A minibinder against an Actinomycetes antibiotic biosynthesis monooxygenase

A methionine on one of the target's helices is the landmark of this site, lying where side chains from the binder's first and second helices meet. The target is an antibiotic biosynthesis monooxygenase from Actinomycetes, and the binder is a helical miniprotein of 72 residues.

Target sequence: MYTFINRFTVSGDAAEFEGLLGKITEYMSRQPGFRSYKLYRSSNDPKVYVETAEWDDGGSHKQAVGRDGFRALVGPVMKLATAEPGPFELVSQQVG

Starting binder sequence: SQEQRDENEIDVAILMAEMYLAGAEVVKGQDDALARNFRREFRKFVRKLRKVVRKFPGNARLRRLLRLLEAA

Structure prediction before any mutation:
């Protein structure tokens, strides 16, 4: 299980940003190894979003990002937001 | 493990390089100063990628990806 987390600060139109991420997620959901995706918007600062995605492994994520389909979709996001991806390891998990 | 952390950092560097490269192409001709900044950031992440890829000399796929990014 590979978890990828990315924090965005949106300077452009939020609805347009969310629409673009939806198109990217639809593409990513068809890639080998994709598991799940969540997009959060900060309640206190509506310019801030955090996405989390789960993949079978880091290789699957690398392959998906490296395909032309991703590059064709992601460019317009860069007009609307900055991105701060970080490597994350699962430290603990509780299920209720 | 250190190897897993290095692989994760490779994944991040590839992502950032792809995003900055795609962003530069979208804004080229519209905001050329921003396009130049995006290409500068792109080159920065390609350099980071090169450093980490050296730790995996037997990975031909990774070396090929690096060459493609260096040529972009």
């Amino acid at each position: 299980m590979y978890t990828f987390i990315n924090r965005f600060t949106v300077s452009g139109d939020a609805a347009e940003f969310e629409g673009l991420l939806g198109k990217i997620t639809e593409y990513m959901s068809r890639q080998p190894g994709f598991r799940s995706y969540k997009l959060y918007r900060s309640s206190n600062d509506p310019k801030v979003y955090v996405e989390t995605a789960e993949w079978d492994d880091g290789g699957s994520h690398k392959q998906a990002v490296g395909r032309d389909g991703f590059r064709a979709l992601v460019g317009p996001v860069m007009k609307l937001a900055t991105a701060e991806p970080g490597p994350f390891e699962l430290v603990s998990q509780q299920v209720g | 493990s250190q190897e897993q952390r290095d692989e994760n950092e490779i994944d991040v560097a590839i992502l950032m390089a792809e995003m900055y490269l795609a962003g530069a192409e979208v804004v080229k001709g519209q905001d050329d100063a921003l396009a130049r900044n995006f290409r500068r950031e792109f080159r920065k992440f390609v350099r980071k990628l090169r450093k980490v890829v050296r730790k995996f000399p037997g990975n031909a796929r990774l070396r090929r990806l690096l060459r493609l990014l260096e040529a972009a």

That methionine, target Met78, initially contacts binder Met19, Tyr20 and Phe38. Further along the site, target Phe4, Val65, Phe70 and Pro85 form a hydrophobic pocket between strands and helices, while target Lys62, Arg71 and Lys79 supply positive charge.

Nothing here is measured in a lab: both the structures and the effects of edits are computed. Each mutant is made from, and compared with, the best design so far, called the template.

1. The edit p.Leu15Pro greatly reduces predicted binding. In the template, Leu15 projects from the binder's first helix into the pocket of target Phe4, Val65, Phe70 and Pro85. The mutant cannot be placed reliably on the target, so its contacts are unknown. Proline lacks the backbone amide hydrogen needed in the middle of a helix, and it probably distorts the main binding helix while also filling the pocket poorly.

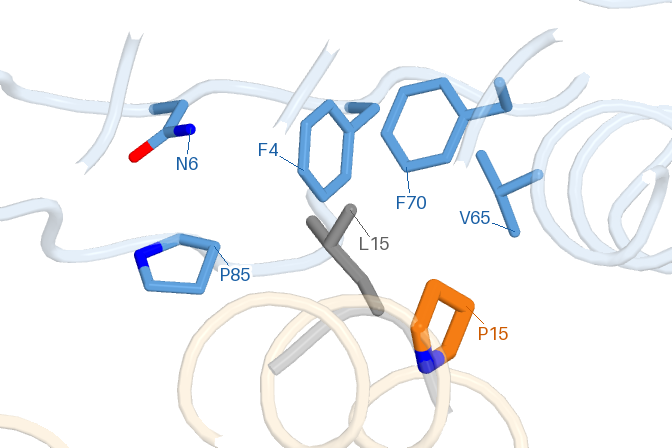
The p.Leu15Pro edit, with the old side chain in gray, the new one in orange, and target Phe4, Asn6, Val65, Phe70 and Pro85 in blue. Each close-up shows one of several predicted models, with close polar atoms joined by dashes; the text follows the consensus of the predictions, so the two can differ.

2. With p.Arg61Lys, in the binder's third helix, predicted binding is essentially unchanged. Arginine and lysine alike only graze target Gln63. The swap preserves a long, positive side chain at the margin of the interface, which likely explains why it matters so little. The template keeps Arg61.

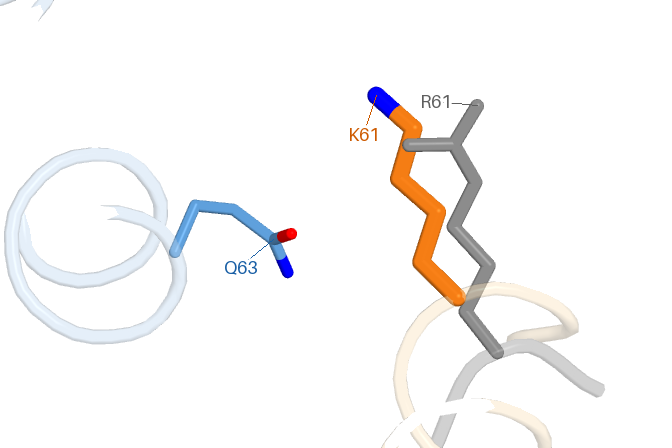
The p.Arg61Lys edit beside target Gln63.

3. Predicted binding is reduced by p.Asp11Glu, in the first helix. Binder Asp11 hydrogen-bonds to target Tyr2 and rests against Lys62. Glutamate keeps the charge and these contacts, adds a hydrogen bond to target His61, and lies against the Tyr2 and His61 side chains. These richer contacts do not explain the decline, although the longer side chain may be harder to accommodate.

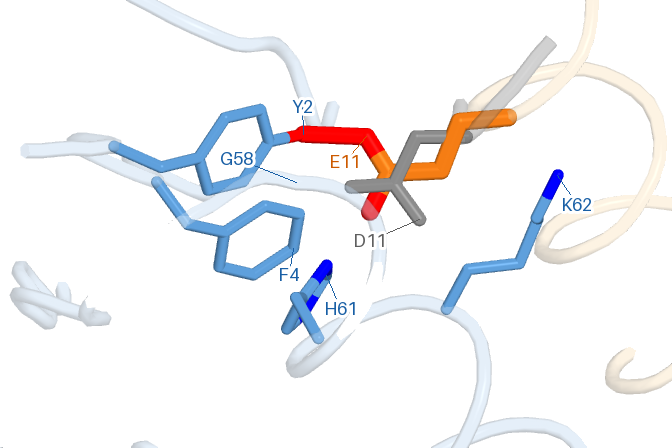
The p.Asp11Glu edit among target Tyr2, Phe4, Gly58, His61 and Lys62.

4. The p.Val26Leu mutant leaves predicted binding about the same. Near the end of the binder's first helix, either side chain lies against target Gly75, Pro76 and Lys79. Valine seems to cover this helical surface adequately, and leucine's extra carbon finds no new partner, so the edit is not kept.

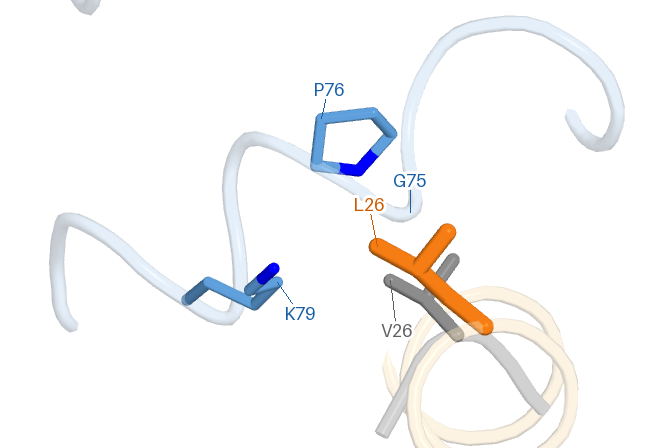
The p.Val26Leu edit with target Gly75, Pro76 and Lys79.

5. After p.Leu15Ile, predicted binding is effectively unchanged. Isoleucine meets target Phe4, Val65, Phe70 and Pro85, just as leucine does. The pocket appears to accept a hydrophobic side chain of this volume with either branching pattern. Leu15 stays in the template.

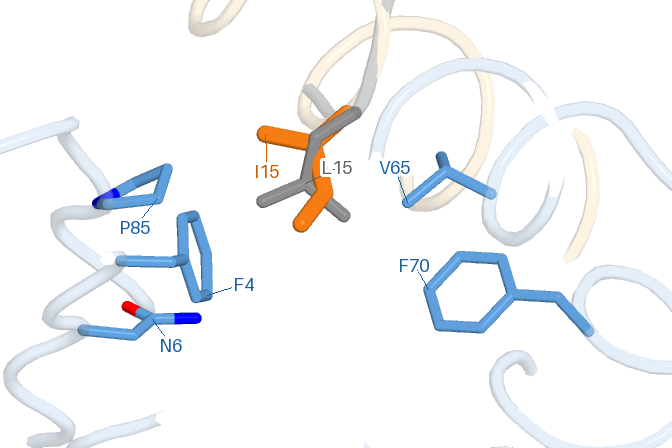
The p.Leu15Ile edit with target Phe4, Asn6, Val65, Phe70 and Pro85.

6. The edit p.Asp11Ser reduces predicted binding. The binder's new serine remains against target Lys62, but exchanges the hydrogen bond to Tyr2 for bonds to the backbone of target Gly58 and Lys62. It also removes a negative charge from beside the lysine. One reading is that a small, neutral hydrogen-bonding group cannot replace aspartate's combination of reach and charge.

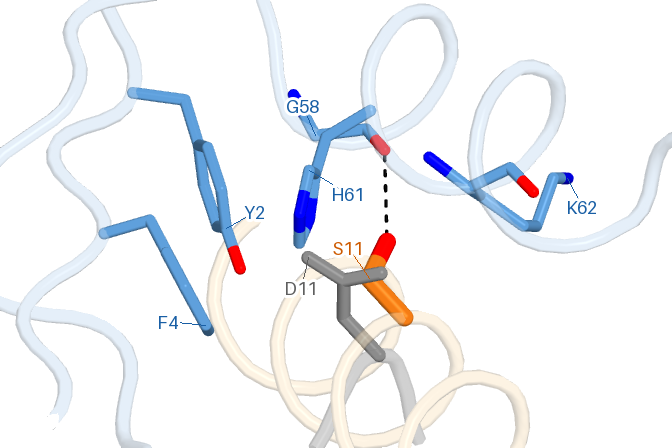
The p.Asp11Ser edit near target Tyr2, Gly58, His61 and Lys62.

7. Predicted binding holds about level with p.Ala22Arg, in the first helix. Binder Ala22 touches target Arg71, and arginine keeps that contact while bringing like charges together. The binder shifts: its Arg5 forms a salt bridge with target Glu89, and its Asn8 meets target Tyr2. Meanwhile, binder Asp11 loses its hydrogen bond to target Tyr2, and binder Ile14 and Leu15 leave target Lys62 and Phe4, respectively. Gains and losses may cancel, and the template stays as it is.

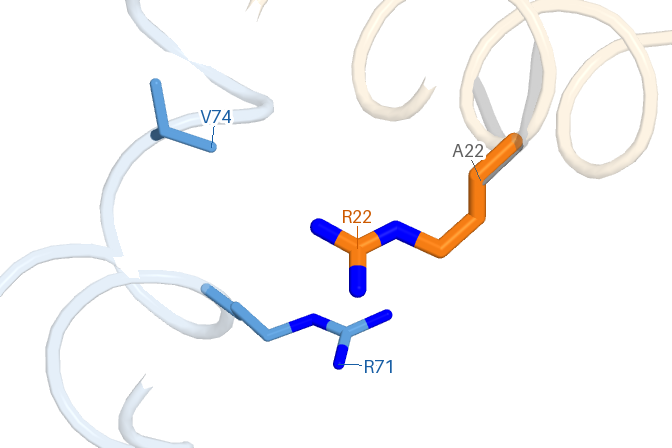
The p.Ala22Arg edit with target Arg71 and Val74, the old binder overlaid on the new pose.

8. With p.Asp11Trp, predicted binding is reduced. Tryptophan still leans on target Lys62, but has neither the negative charge nor the hydrogen bond to Tyr2. Binder Val12 gains contact with target Pro87, while binder Ile14 parts from Lys62. The bulky ring plausibly nudges this stretch of helix without making up for the polar interactions it removes.

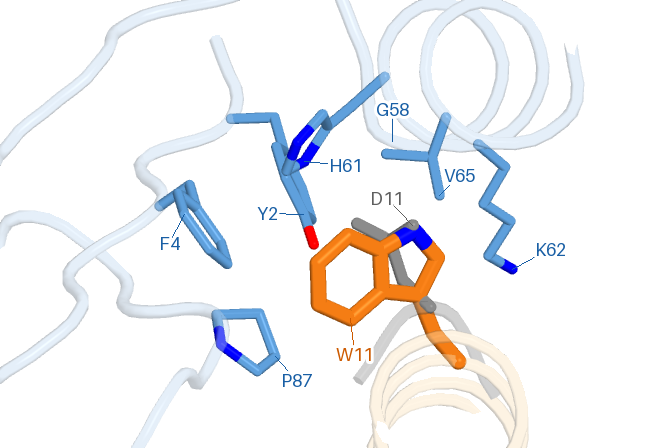
The p.Asp11Trp edit among target Tyr2, Phe4, His61, Lys62, Val65 and Pro87.

9. The edit p.Gln30Asn makes no appreciable difference to predicted binding. Gln30, in the loop after the binder's first helix, only brushes target Lys79, and the shorter asparagine has no lasting contact. So faint an interaction apparently contributes little in this template, which retains glutamine.

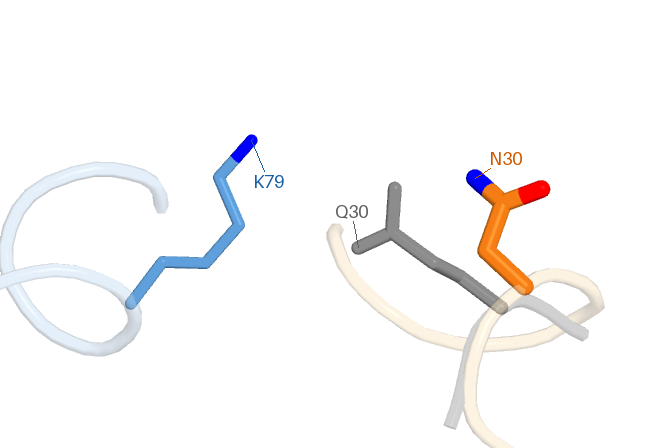
The p.Gln30Asn edit and target Lys79.

10. For p.Asn8Phe, predicted binding is roughly unchanged. Asn8, early in the binder's first helix, is just within reach of target Tyr2 and Pro87. Phenylalanine settles against both and extends to target Glu89. The added contact brings no clear benefit, perhaps because a ring at the rim of the site remains partly exposed to water. The edit is not carried forward.

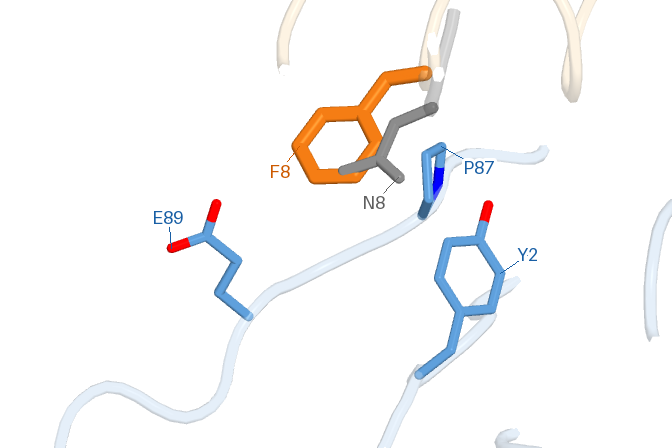
The p.Asn8Phe edit with target Tyr2, Pro87 and Glu89.

11. The p.Phe38Tyr mutant shows reduced predicted binding. Both rings reach from the binder's second helix to target Met78, and the mutant also brings binder Ala22 against target Val74. The contacts offer no clear cause. Tyrosine's hydroxyl finds no hydrogen-bond partner on the target, so placing it in these hydrophobic surroundings may carry a cost.

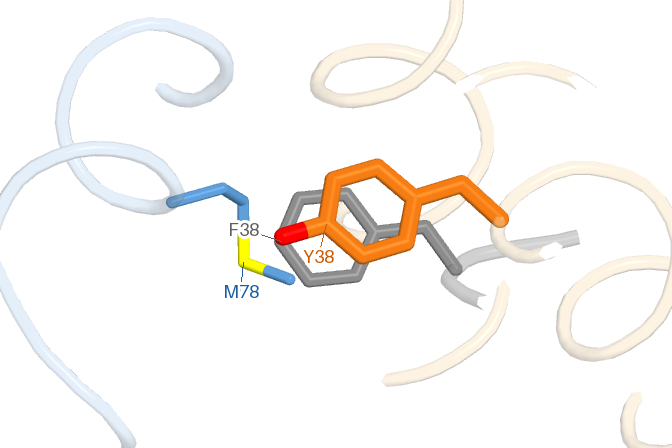
The p.Phe38Tyr edit next to target Met78.

12. With p.Leu15Phe, predicted binding is greatly improved. Phenylalanine retains leucine's contacts with target Phe4, Val65, Phe70 and Pro85 and reaches Asn6 as well. Elsewhere, binder Ala22 meets target Val74. In this template the larger ring probably fills the pocket more fully, with the target's own phenylalanines as suitable neighbours. This mutant becomes the template.

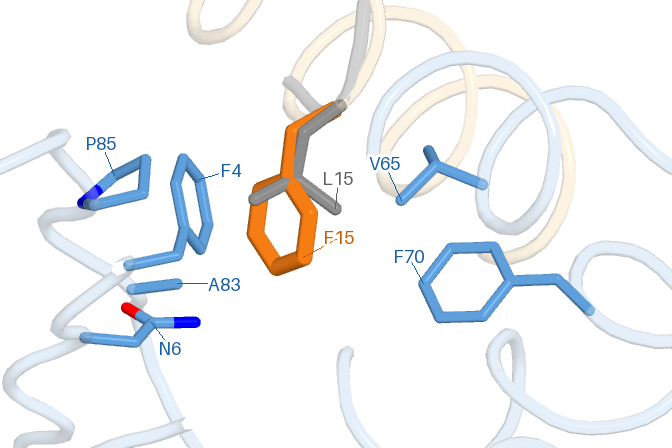
The p.Leu15Phe edit among target Phe4, Asn6, Val65, Phe70, Ala83 and Pro85.

13. Predicted binding is practically unchanged by p.Val27Leu. At the end of the binder's first helix, valine and leucine each rest on target Lys79. A flexible lysine presumably offers little extra surface for a larger hydrophobic group to bury, and the template keeps Val27.

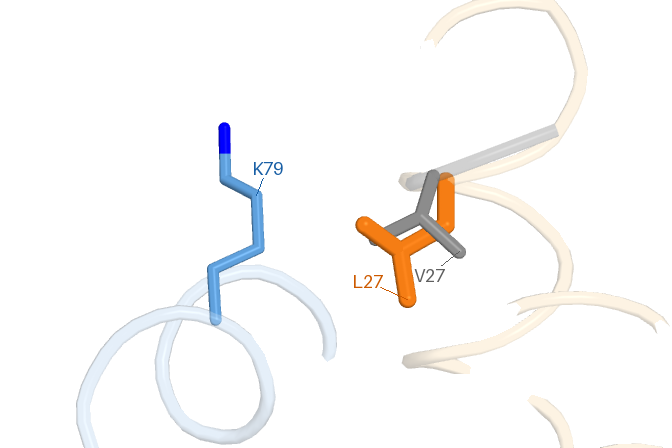
The p.Val27Leu edit beside target Lys79.

14. The edit p.Asp11Tyr sharply reduces predicted binding. In the current template, binder Asp11 hydrogen-bonds to target Tyr2 and His61 and nestles against Tyr2, Phe4 and Lys62. Tyrosine makes neither bond and lies along target Tyr2, Gly58, Gly59 and Lys62. Binder Val12 gains target Gly86 and Pro87, but binder Phe15, Glu18 and Leu21 lose target Asn6, Phe70 and Arg71, respectively. As with tryptophan, a large neutral ring here seems to disturb the seating of the helix.

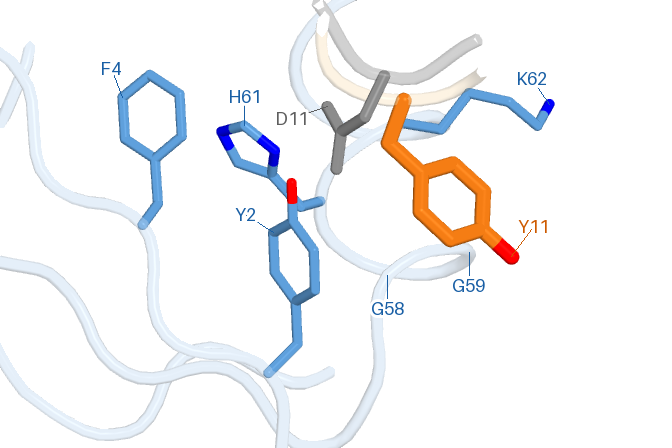
The p.Asp11Tyr edit with target Tyr2, Phe4, Gly58, Gly59, His61 and Lys62.

15. In the p.Leu69Gln mutant, predicted binding is greatly reduced. Leu69, in the binder's third helix, has only a glancing contact with target Arg71, and glutamine has no persistent one. Elsewhere, binder Asp11 loses its hydrogen bonds to target Tyr2 and His61, and binder Arg64 approaches the like-charged target Arg71. Binder Val12 and Arg61 pick up target Pro87 and Lys62, respectively. Leucine may help hold the binder's helices together, so that a polar replacement alters the interface indirectly.

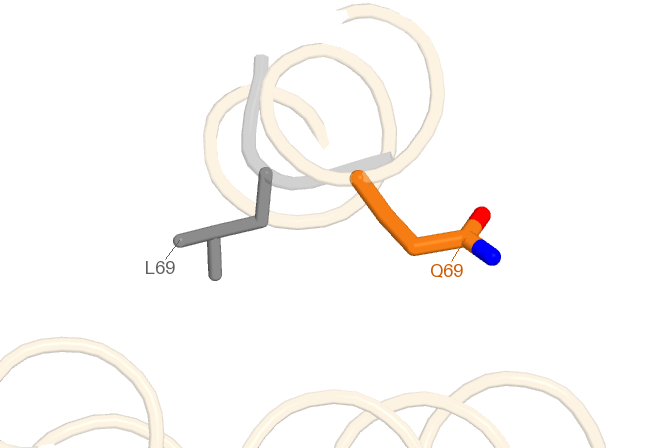
The p.Leu69Gln edit, with the old binder overlaid on the new pose and no target residue near enough to draw.

16. Predicted binding is improved by p.Ala33Pro. Neither residue, at the start of the binder's second helix, keeps in contact with the target. In the adjoining loop, however, binder Gln30 gains a hydrogen bond and Asp32 a salt bridge, both to target Lys79. Binder Met16 also reaches target Ala83, while binder Asp11 gives up its bonds to target Tyr2 and His61. Proline often suits a helix's first turn, and its rigidity may hold the loop facing the lysine. The template now carries p.Leu15Phe/p.Ala33Pro.

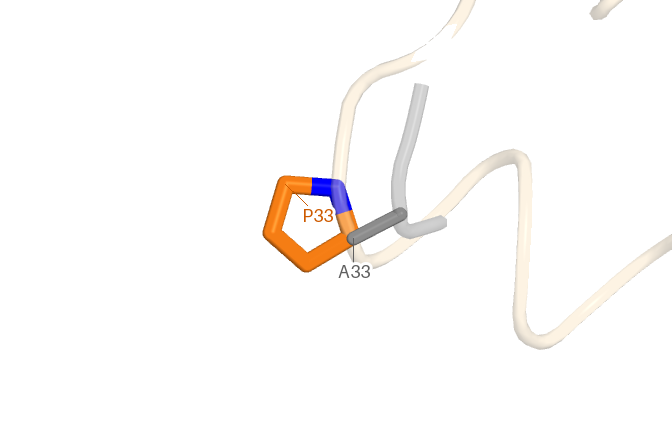
The p.Ala33Pro edit, with the old binder overlaid on the new pose and no target residue near enough to draw.

17. The edit p.Phe15Leu, which restores the starting residue, improves predicted binding. Both side chains contact target Phe4, Val65, Phe70 and Pro85, and in this template phenylalanine no longer reaches Asn6. Binder Ile14, Met16 and Glu18 lose touch with target Lys62, Ala83 and Val65, respectively, so the contacts do not account for the gain. Because the preference reverses once Pro33 is present, the best fit to the pocket may depend on how the rest of the binder sits. Leucine is carried forward.

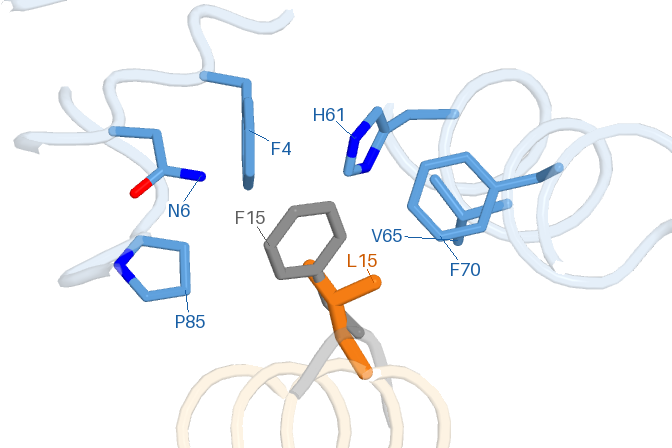
The p.Phe15Leu edit among target Phe4, Asn6, His61, Val65, Phe70 and Pro85.

18. With p.Gly23Gln, predicted binding is strongly reduced. Gly23, in the binder's first helix, skims target Gly75 and Met78, whereas glutamine presses against Gly75, Pro76, Met78 and Lys79. Binder Met19 loses target Phe70, and binder Val26 loses target Gly75 and Pro76, although binder Met16 and Phe38 gain target Ala83 and Lys79, respectively. Glycine likely lets the binder and target helices approach closely, and a long side chain there displaces its neighbours. The template keeps Gly23.

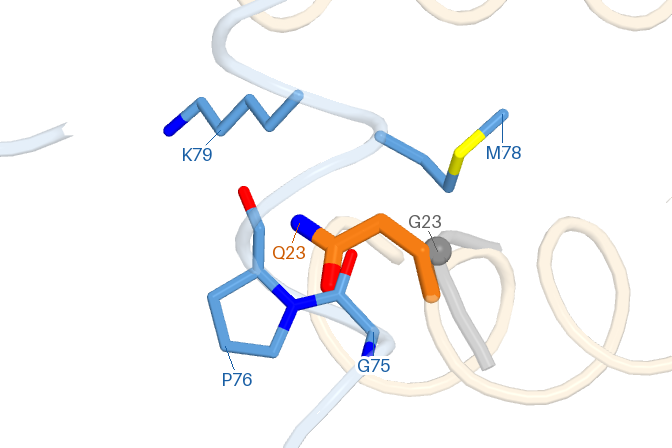
The p.Gly23Gln edit with target Gly75, Pro76, Met78 and Lys79.

The best design overall is mutant 17. Since binder position 15 returns to leucine, it differs from the start only by p.Ala33Pro. Its predicted binding is greatly improved over the starting design, and its interface is modelled with confidence.

Final binder sequence: SQEQRDENEIDVAILMAEMYLAGAEVVKGQDDPLARNFRREFRKFVRKLRKVVRKFPGNARLRRLLRLLEAA

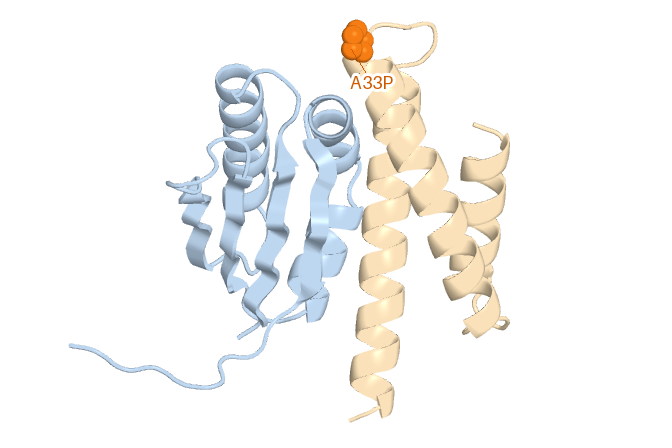
The whole final complex, with the target in pale blue, the binder in pale orange and the side chain changed by p.Ala33Pro as orange spheres.

For this target, the predictions favor a hydrophobic helix face bordered by acidic and polar groups. Binder position 15 needs a substantial hydrophobic side chain for the pocket of target Phe4, Val65, Phe70 and Pro85, with leucine preferred alongside Pro33 and phenylalanine alongside Ala33. Binder Met19, Tyr20 and Phe38 gather around target Met78, and binder Met16 covers target Pro85. Of these, only Phe38 is tested by an edit, and it fares better than tyrosine. Valine suffices at binder positions 26 and 27, and glycine at 23 appears to leave room for the target helix.

Around that core, the target's positive residues each have an acidic partner. Binder Asp11 forms a salt bridge with target Lys62 in the final model and outperforms glutamate, serine, tryptophan and tyrosine, suggesting that short length and negative charge matter together. Binder Glu18 pairs with target Arg71. Binder Gln30 and Asp32 engage target Lys79, apparently helped by the proline that starts the second helix.

The predictions disfavor proline at binder position 15, aromatic bulk at 11, a long side chain such as glutamine at 23, an added hydroxyl at 38 and a polar replacement such as glutamine for Leu69. They give no clear reward for larger hydrophobic groups at rim positions 8, 26 and 27, and favor keeping the first helix closely seated with its following loop turned toward target Lys79.